The target was a PilZ domain-containing protein.

Target sequence: MSEDSRTEQRRRTLKGGKIVFNDGFSTFDCTIRNLSEGGAKLLVASPVGIPKRFRLALDDGRSFDCETAWLGDGEIGVKFVTSD

Starting antibody Fv, numbered sequentially along each chain: VH: EVQLQESGPSLVKPSQTLSLTCSVTGDPVSVNLLSWIRKFPGNKLEYMGYIDNNGDTLYHPSLKSRISITRDTSKNQYYLQLNSVTTEDTATYYCASGVLYVWGAGTTVTVSS VL: DIVLTQSPATLSVTPGDSVSLSCRASQSISNDLHWYQQKSHESPRLLIKYAKYLESGIPSRFSGSGSGTDFTLSINSVETEDFGMYFCQQSYEELLTFGGGTKLEIK

Predicted complex (target, then binder):
């Protein structure tokens, strides 16, 4: 796990979002805690059932393809897996 | 499907501590952050703060010396404590989930001698 | 603190009229502006998130626009159930703030 994602300037936020998988048929609510160019920290009620790869849909209209980088109690760290 | 319900006293005397409970039912596993908001007479809304799943809190600066937000995950309950109340704390108190997408019904608290 | 100023304070209309409600922020808040409706004896209900995205279950006669400092909530053809209070709220900062509200009432 790279220190680079933790050293980027990140503004603490209260943005809503959804973890989307199963071809869009399954979603979990999340709160985006920190957002950077390469990744994010998400608050989730439970990490149970969240796949390794998923699409993160922010309520502000942005979306990202994601891979989980680490799992915690009530939160997950993700990397964005697509580049522009 | 998430339901939130506030409970606690409707009348508190000045200088006492206001203690409120927010109970979460329906889908408590979808709540990852819980906020408290109050509405004063005259329809002014004030965001009081939150507690998240890690126990981290944020408090409104004007309340920081008097406010405590806590939780009991085994009961799916969240608590607001406001110390040293005055009549200016008279308001309707709400809890809300996430980024305020779901709100409780609200509970009106009057601070009066 | 980010101050949100709503205008007008009261808007009196007849059902069927179309109306616009204004919210101005004291600094740029990008599109981090949300609209709520609150009827008497009810809790607030989210209508619009992030300036323009209609919340699920909200009628399409509601719409939002704006960015930066100036935001508008529009109601095309007001219905009787639409009367009540309307609040804007910013989430640009974690310390969330609300506008003072606009009361939409029957003429």
């Amino acid at each position: 796990m790279s220190e680079d994602s933790r050293t980027e300037q990140r503004r603490r936020t209260l943005k809503g979002g959804k973890i989307v998988f199963n071809d869009g048929f399954s979603t979990f609510d999340c709160t985006i805690r920190n957002l950077s160019e390469g990744g994010a920290k998400l608050l989730v009620a439970s990490p149970v059932g969240i796949p390794k790869r998923f699409r993160l849909a922010l309520d502000d209209g942005r979306s990202f393809d994601c891979e989980t980088a680490w799992l915690g109690d009530g939160e997950i760290g993700v990397k964005f897996v697509t580049s522009d | 499907e998430v339901q939130l319900q506030e409970s606690g006293p409707s009348l508190v005397k000045p200088s006492q501590t206001l203690s409120l409970t927010c109970s979460v039912t329906g889908d408590p596993v979808s709540v990852n952050l819980l906020s408290w908001i109050r509405k004063f007479p005259g329809n002014k809304l004030e965001y009081m703060g939150y507690i998240d799943n890690n126990g981290d809190t944020l408090y409104h600066p004007s309340l920081k010396s008097r406010i405590s937000i806590t939780r009991d995950t085994s009961k799916n309950q969240y608590y607001l404590q406001l110390n040293s109340v005055t009549t200016e704390d008279t308001a309707t108190y709400y809890c809300a989930s996430g980024v305020l997408y779901v709100w409780g019904a609200g509970t009106t608290v009057t601070v009066s001698s | 603190d980010i101050v949100l100023t709503q205008s007008p304070a009261t808007l009196s209309v007849t059902p069927g009229d179309s109306v616009s409600l204004s919210c101005r922020a004291s600094q740029s808040i990008s599109n981090d502006l949300h609209w709520y409706q609150q009827k008497s004896h009810e809790s607030p209900r989210l209508l619009i998130k992030y300036a323009k995205y209609l919340e699920s279950g909200i009628p399409s006669r509601f719409s939002g626009s704006g960015s930066g400092t100036d935001f508008t909530l529009s109601i095309n053809s007001v219905e009787t159930e639409d009367f009540g209070m309307y609040f804007c709220q910013q989430s640009y900062e974690e310390l969330l703030t609300f506008g003072g509200g606009t009361k939409l009432e029957i003429k």

All structures and outcomes here came from computational prediction, and none was tested experimentally.

The first design combined heavy S30T, heavy L33I and light D32W, and ranked far lower than the starting Fv, which served as the reference. It could not be placed reliably on the target. Light D32 had formed a salt bridge with target K15, which a bulky, neutral tryptophan cannot supply, though the heavy mutations may also have contributed.

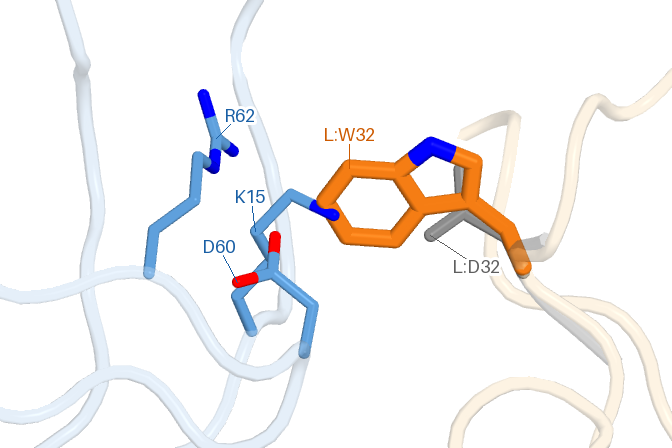
Light D32W is overlaid on the reference pose near target K15, D60 and R62, with the old side chain gray, the new one orange and target residues blue. Here and below, any dashes link polar atoms that lie close in one sampled model; a bond that most other predictions lack is treated as absent in the text.

With heavy S30P, light D32G and light Y50R, the modelled interface deteriorated sharply. No dependable pose emerged. Glycine removed the charge that had paired with target K15, and arginine replaced a ring that had rested against target D59 and D60.

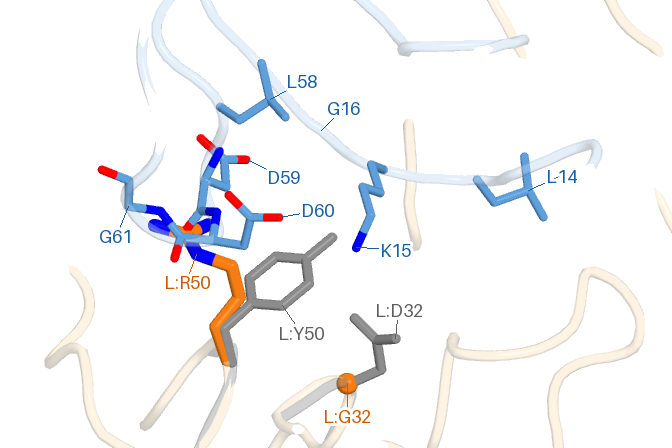
Light Y50R and D32G are overlaid on the reference pose near target K15, D59 and D60.

Heavy D52S and D56Y, both in CDR-H2, were predicted to bind worse. Serine kept contact with target L43 but lost the salt bridge to target R33, while tyrosine traded the salt bridge to target R12 for a hydrogen bond and packing. Heavy Y50 and light E94 also lost hold of target R33. This arginine-bearing patch appeared to prefer acidic partners.

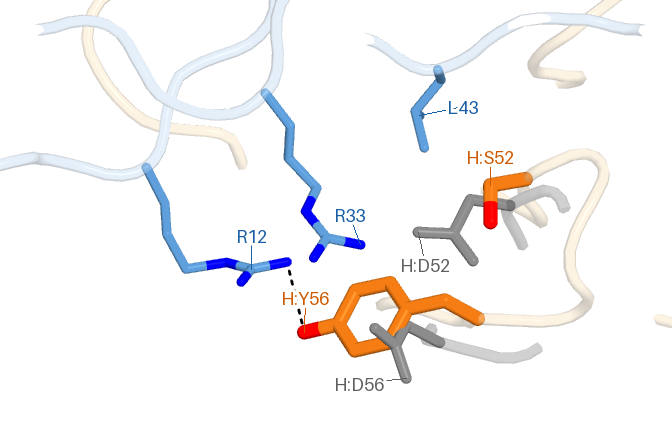
Heavy D52S and D56Y are shown with target R12, R33 and L43.

Pairing heavy Y50D with light D32T gave a design that ranked much lower. Its position on the target was uncertain. Heavy Y50 had lain against target L14 and R33 and hydrogen-bonded to the arginine. Aspartate offered a complementary charge but little nonpolar surface, and threonine again left target K15 without its acidic partner.

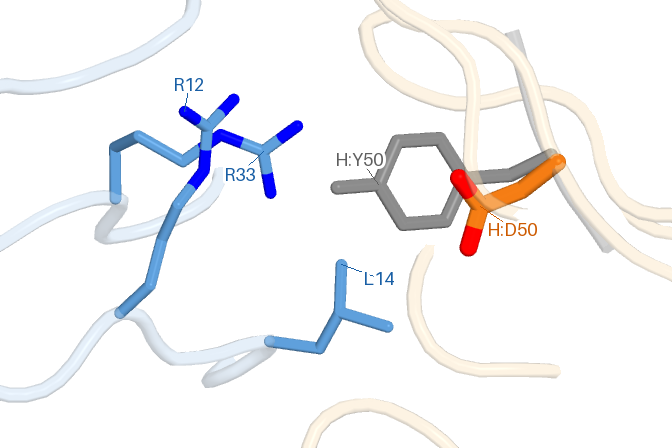
Heavy Y50D is overlaid on the reference pose beside target R12, L14 and R33.

Heavy N32E, light N31F and light Y53F left the ranking about level, and were not kept. Glutamate preserved the hydrogen bond to target T31 and the packing against target L43 and V44, and also reached target C30. Both phenylalanines touched target D60, although light 53 no longer met target G61. Heavy Y50 and light E94 lost their contacts with target R33, perhaps cancelling any gain.

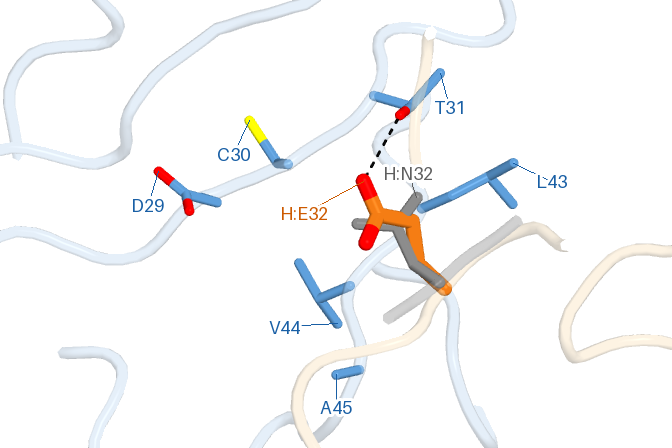
Heavy N32E is shown with target C30, T31, L43 and V44.

The design carrying heavy D56Q and light Y50D was predicted to bind far worse. The model found no convincing placement. Glutamine removed the charge facing target R12, and aspartate put a negative charge where tyrosine had met target D59 and D60, probably inviting repulsion.

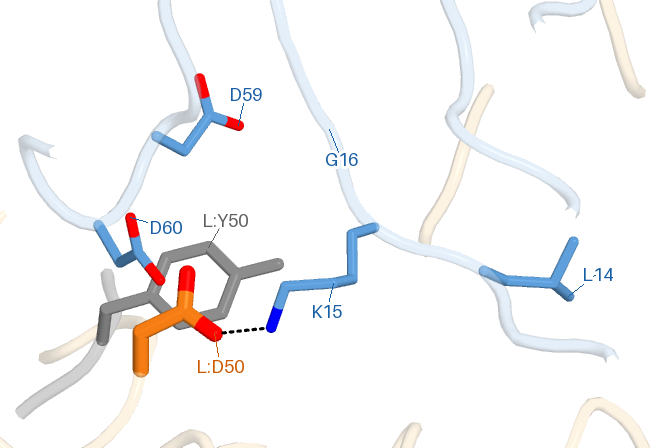
Light Y50D is shown near target K15, D59 and D60.

Heavy N32D, light Y53H and light S91T together ranked far below the reference. The pose was unresolved. Aspartate brought a short, charged side chain to the nonpolar target L43 and V44, histidine shrank the ring facing target D60 and G61, and threonine added a branch near target L14. Their effects could not be separated.

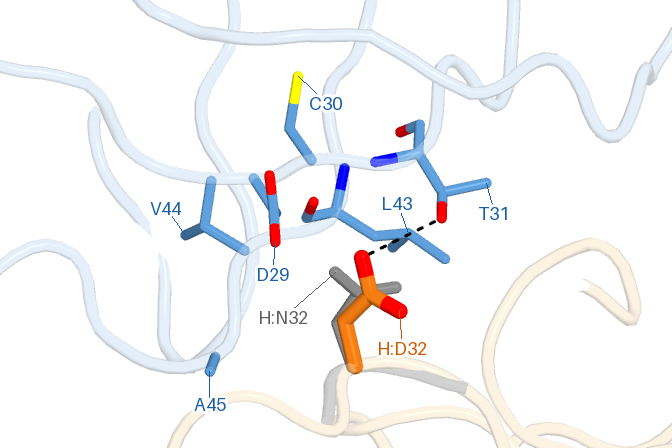
Heavy N32D is shown beside target T31, L43 and V44.

The modelled interface also deteriorated greatly with heavy Y101F, light D32Y and light Y53H. No trustworthy pose was obtained. Phenylalanine lacked the hydroxyl that had presumably made the hydrogen bond from heavy Y101 to target D59. The other mutations revisited two suspects, the lost charge opposite target K15 and histidine opposite target D60.

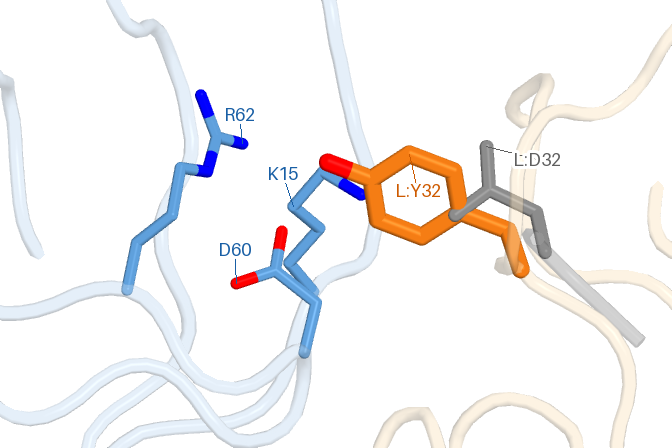
Light D32Y is overlaid on the reference pose near target K15, D60 and R62.

A design with heavy V31A, Y50L and D56I ranked lower. It too lacked a reliable placement. Heavy V31 had made no steady contact, so the likelier causes were the other mutations, whose hydrocarbon side chains could neither hydrogen-bond to target R33 nor pair with target R12.

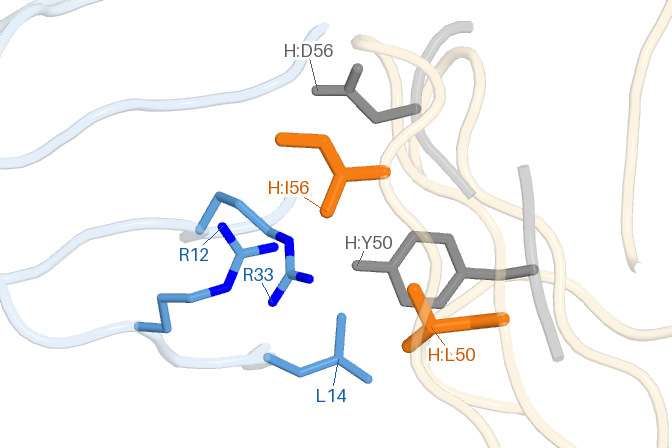
Heavy Y50L and D56I are shown with target R12, L14 and R33.

With heavy N54T, heavy V99I and light Y92N, the modelled interface improved, and this design became the reference. Isoleucine in CDR-H3 kept valine's contacts with target L14 and K15, and its extra carbon may have filled the space better. Threonine lay against target E75 in place of a hydrogen bond, and light N92 only grazed target R11, where a backbone hydrogen bond had been. The contacts did not clearly explain the gain.

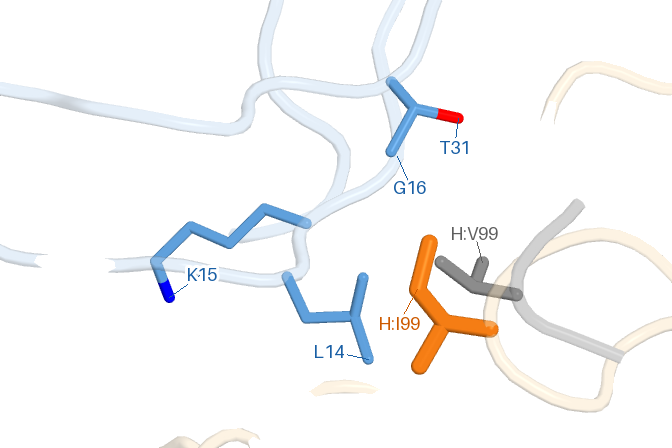
Heavy V99I is shown with target L14, K15, G16 and T31.

Heavy N32L and L33I, neighbours in CDR-H1, were predicted to bind better and were carried forward. Where asparagine had contacted target L43 and V44, leucine also covered target C30 and T31. Isoleucine turned a glancing contact with target L14 into packing against both it and target T31. Although heavy Y101 no longer rested on target D59, fuller nonpolar coverage of the target's strands plausibly outweighed that. The result also suggested that heavy L33I had not been the main problem in the first design.

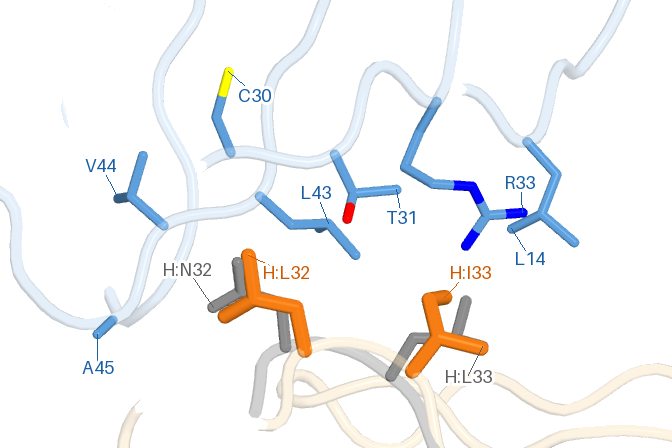
Heavy N32L and L33I are shown with target L14, C30, T31, L43 and V44.

Adding heavy V29E, light Y53F and light E93D produced a design that ranked higher and took over as the reference. Phenylalanine settled against the target loop at D60 and G61, which tyrosine had only skimmed in the preceding reference. Heavy 29 still just brushed target A45, and light 93 still had no steady partner. The ring was the visible change, but it had been part of a level result earlier and was never tested alone.

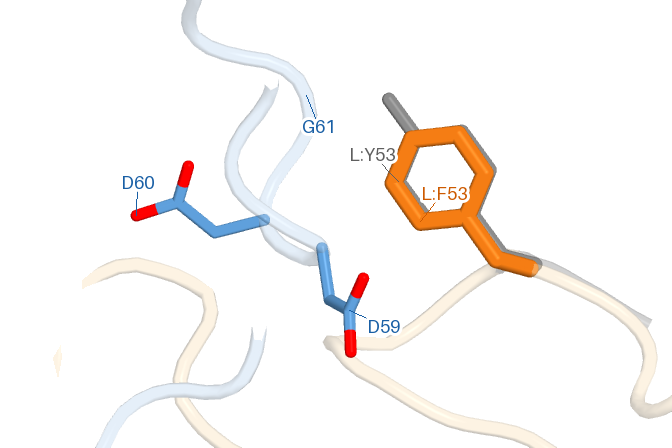
Light Y53F is shown beside target D59, D60 and G61.

Heavy D56E, heavy L58F and light L96I made no appreciable difference to the ranking, so the reference stayed. The longer glutamate kept the salt bridge to target R12, suggesting that charge mattered more than length here. Heavy 58 made no lasting contact, light 96 remained at the fringe of target L14, and light E94 gained some packing against target R12.

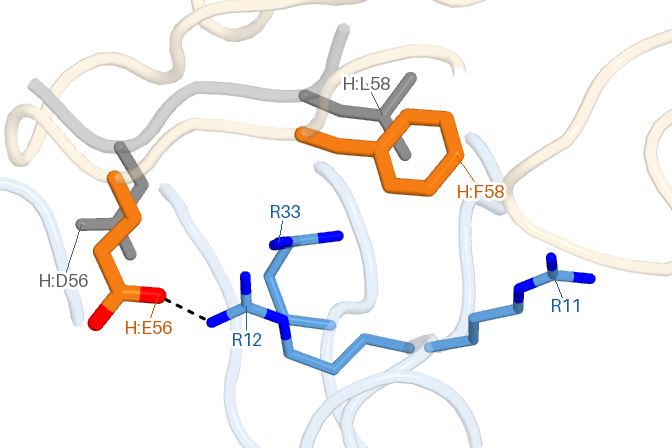
Heavy D56E and L58F are shown near target R11, R12 and R33.

Combining heavy L34F with heavy D56E and L58F likewise ranked on a par with the reference and was not adopted. Glutamate again paired with target R12, and neither phenylalanine engaged the target steadily, so the added rings apparently had little to offer.

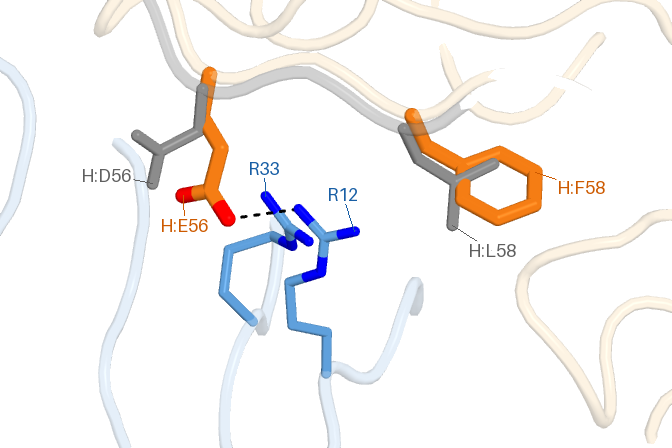
Heavy D56E and L58F are shown with target R12 and R33.

Heavy I33P, heavy L58D and light E94D were predicted to bind much worse. Light E94 had formed salt bridges with target R12 and R33 and touched target L14, whereas the shorter aspartate only grazed target R12. Proline met target T31 and L43 but left target L14, and neighbouring heavy L32 lost target C30, L43 and V44, possibly because proline reshaped the loop. Heavy 58 still had no steady contact, and new packing at target A45 and G74 did not compensate.

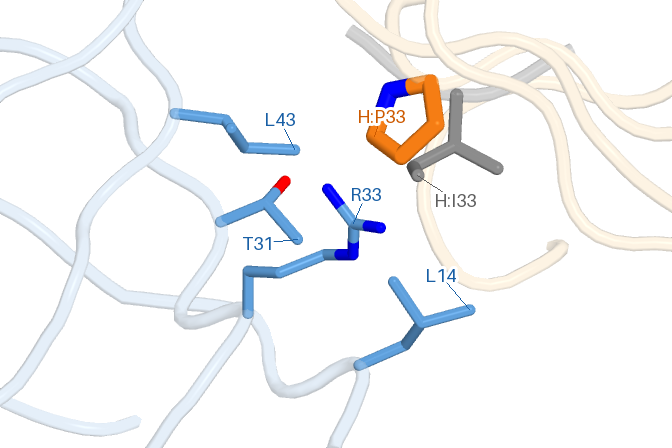
Heavy I33P is shown with target L14, T31, R33 and L43.

With heavy Y50K and light Y50R, the modelled interface deteriorated severely. No credible pose remained. Lysine put a positive charge beside target R33, where repulsion was likely. Arginine might have suited target D59 and D60, but both designs containing it fared poorly, each alongside other suspect mutations.

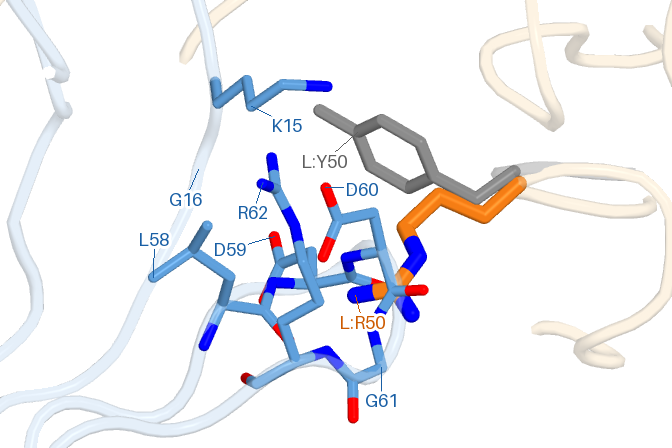
Light Y50R is overlaid on the reference pose near target D59, D60 and G61.

The combination of heavy L32A and light D32G ranked far lower. Alanine retained only target L43 from the patch that leucine had covered. Glycine removed an unfavorable approach to the like-charged target D60, but also the salt bridge to target K15, and made no steady contact itself. Both losses probably counted.

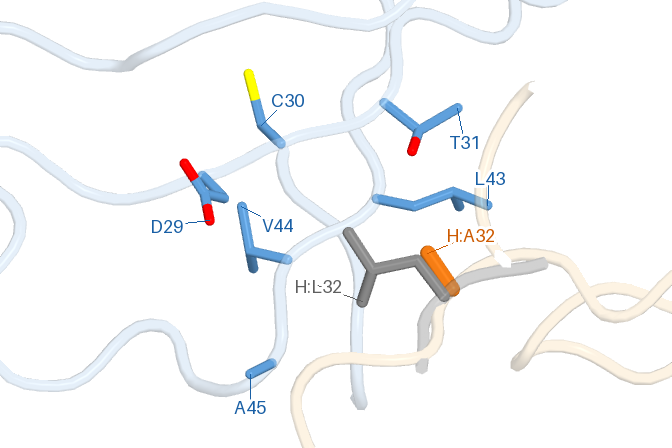
Heavy L32A is shown with target C30, T31, L43 and V44.

The best design overall carried heavy V29E, N32L, L33I, N54T and V99I with light Y53F, Y92N and E93D. It ranked far higher than the starting Fv, and its interface was predicted with confidence.

Final sequence: VH: EVQLQESGPSLVKPSQTLSLTCSVTGDPESVLILSWIRKFPGNKLEYMGYIDNTGDTLYHPSLKSRISITRDTSKNQYYLQLNSVTTEDTATYYCASGILYVWGAGTTVTVSS VL: DIVLTQSPATLSVTPGDSVSLSCRASQSISNDLHWYQQKSHESPRLLIKYAKFLESGIPSRFSGSGSGTDFTLSINSVETEDFGMYFCQQSNDELLTFGGGTKLEIK

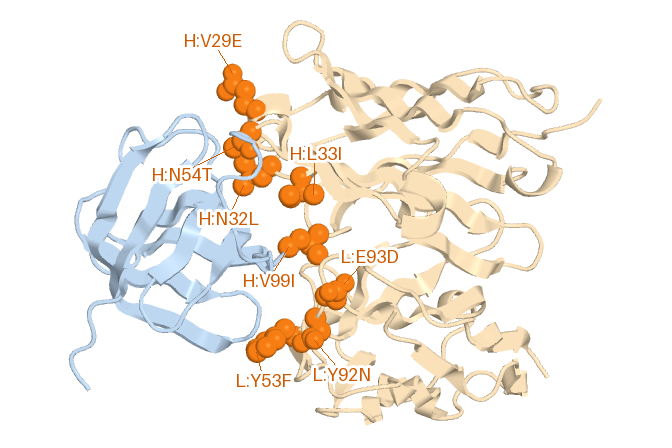
The whole final complex is shown with the target pale blue, the binder pale orange and the side chains that differ from the start as orange spheres.

Since mutations were always tested in groups, the preferences at single positions remained inferences. The predictions favored a nonpolar core, with leucine at heavy 32 covering target C30, T31, L43 and V44, and isoleucines at heavy 33 and 99 against target L14. Around it they favored acids facing the target's basic residues: heavy D52 for R33, aspartate or glutamate at heavy 56 for R12, the longer glutamate at light 94 for both, and light D32 for K15. They also favored rings, with heavy Y50 against target L14 and R33, and light Y50 and F53 along the target loop from D59 to G61. Heavy N53 and light N31 added hydrogen bonds to the target backbone, and light K49 paired with target D59.

The predictions disfavored designs that neutralized those acids, shortened light E94, replaced either Y50, or introduced histidine at light 53, alanine or aspartate at heavy 32, or proline in CDR-H1. Extra bulk at heavy 34 and 58, away from steady contact with the target, brought no predicted benefit.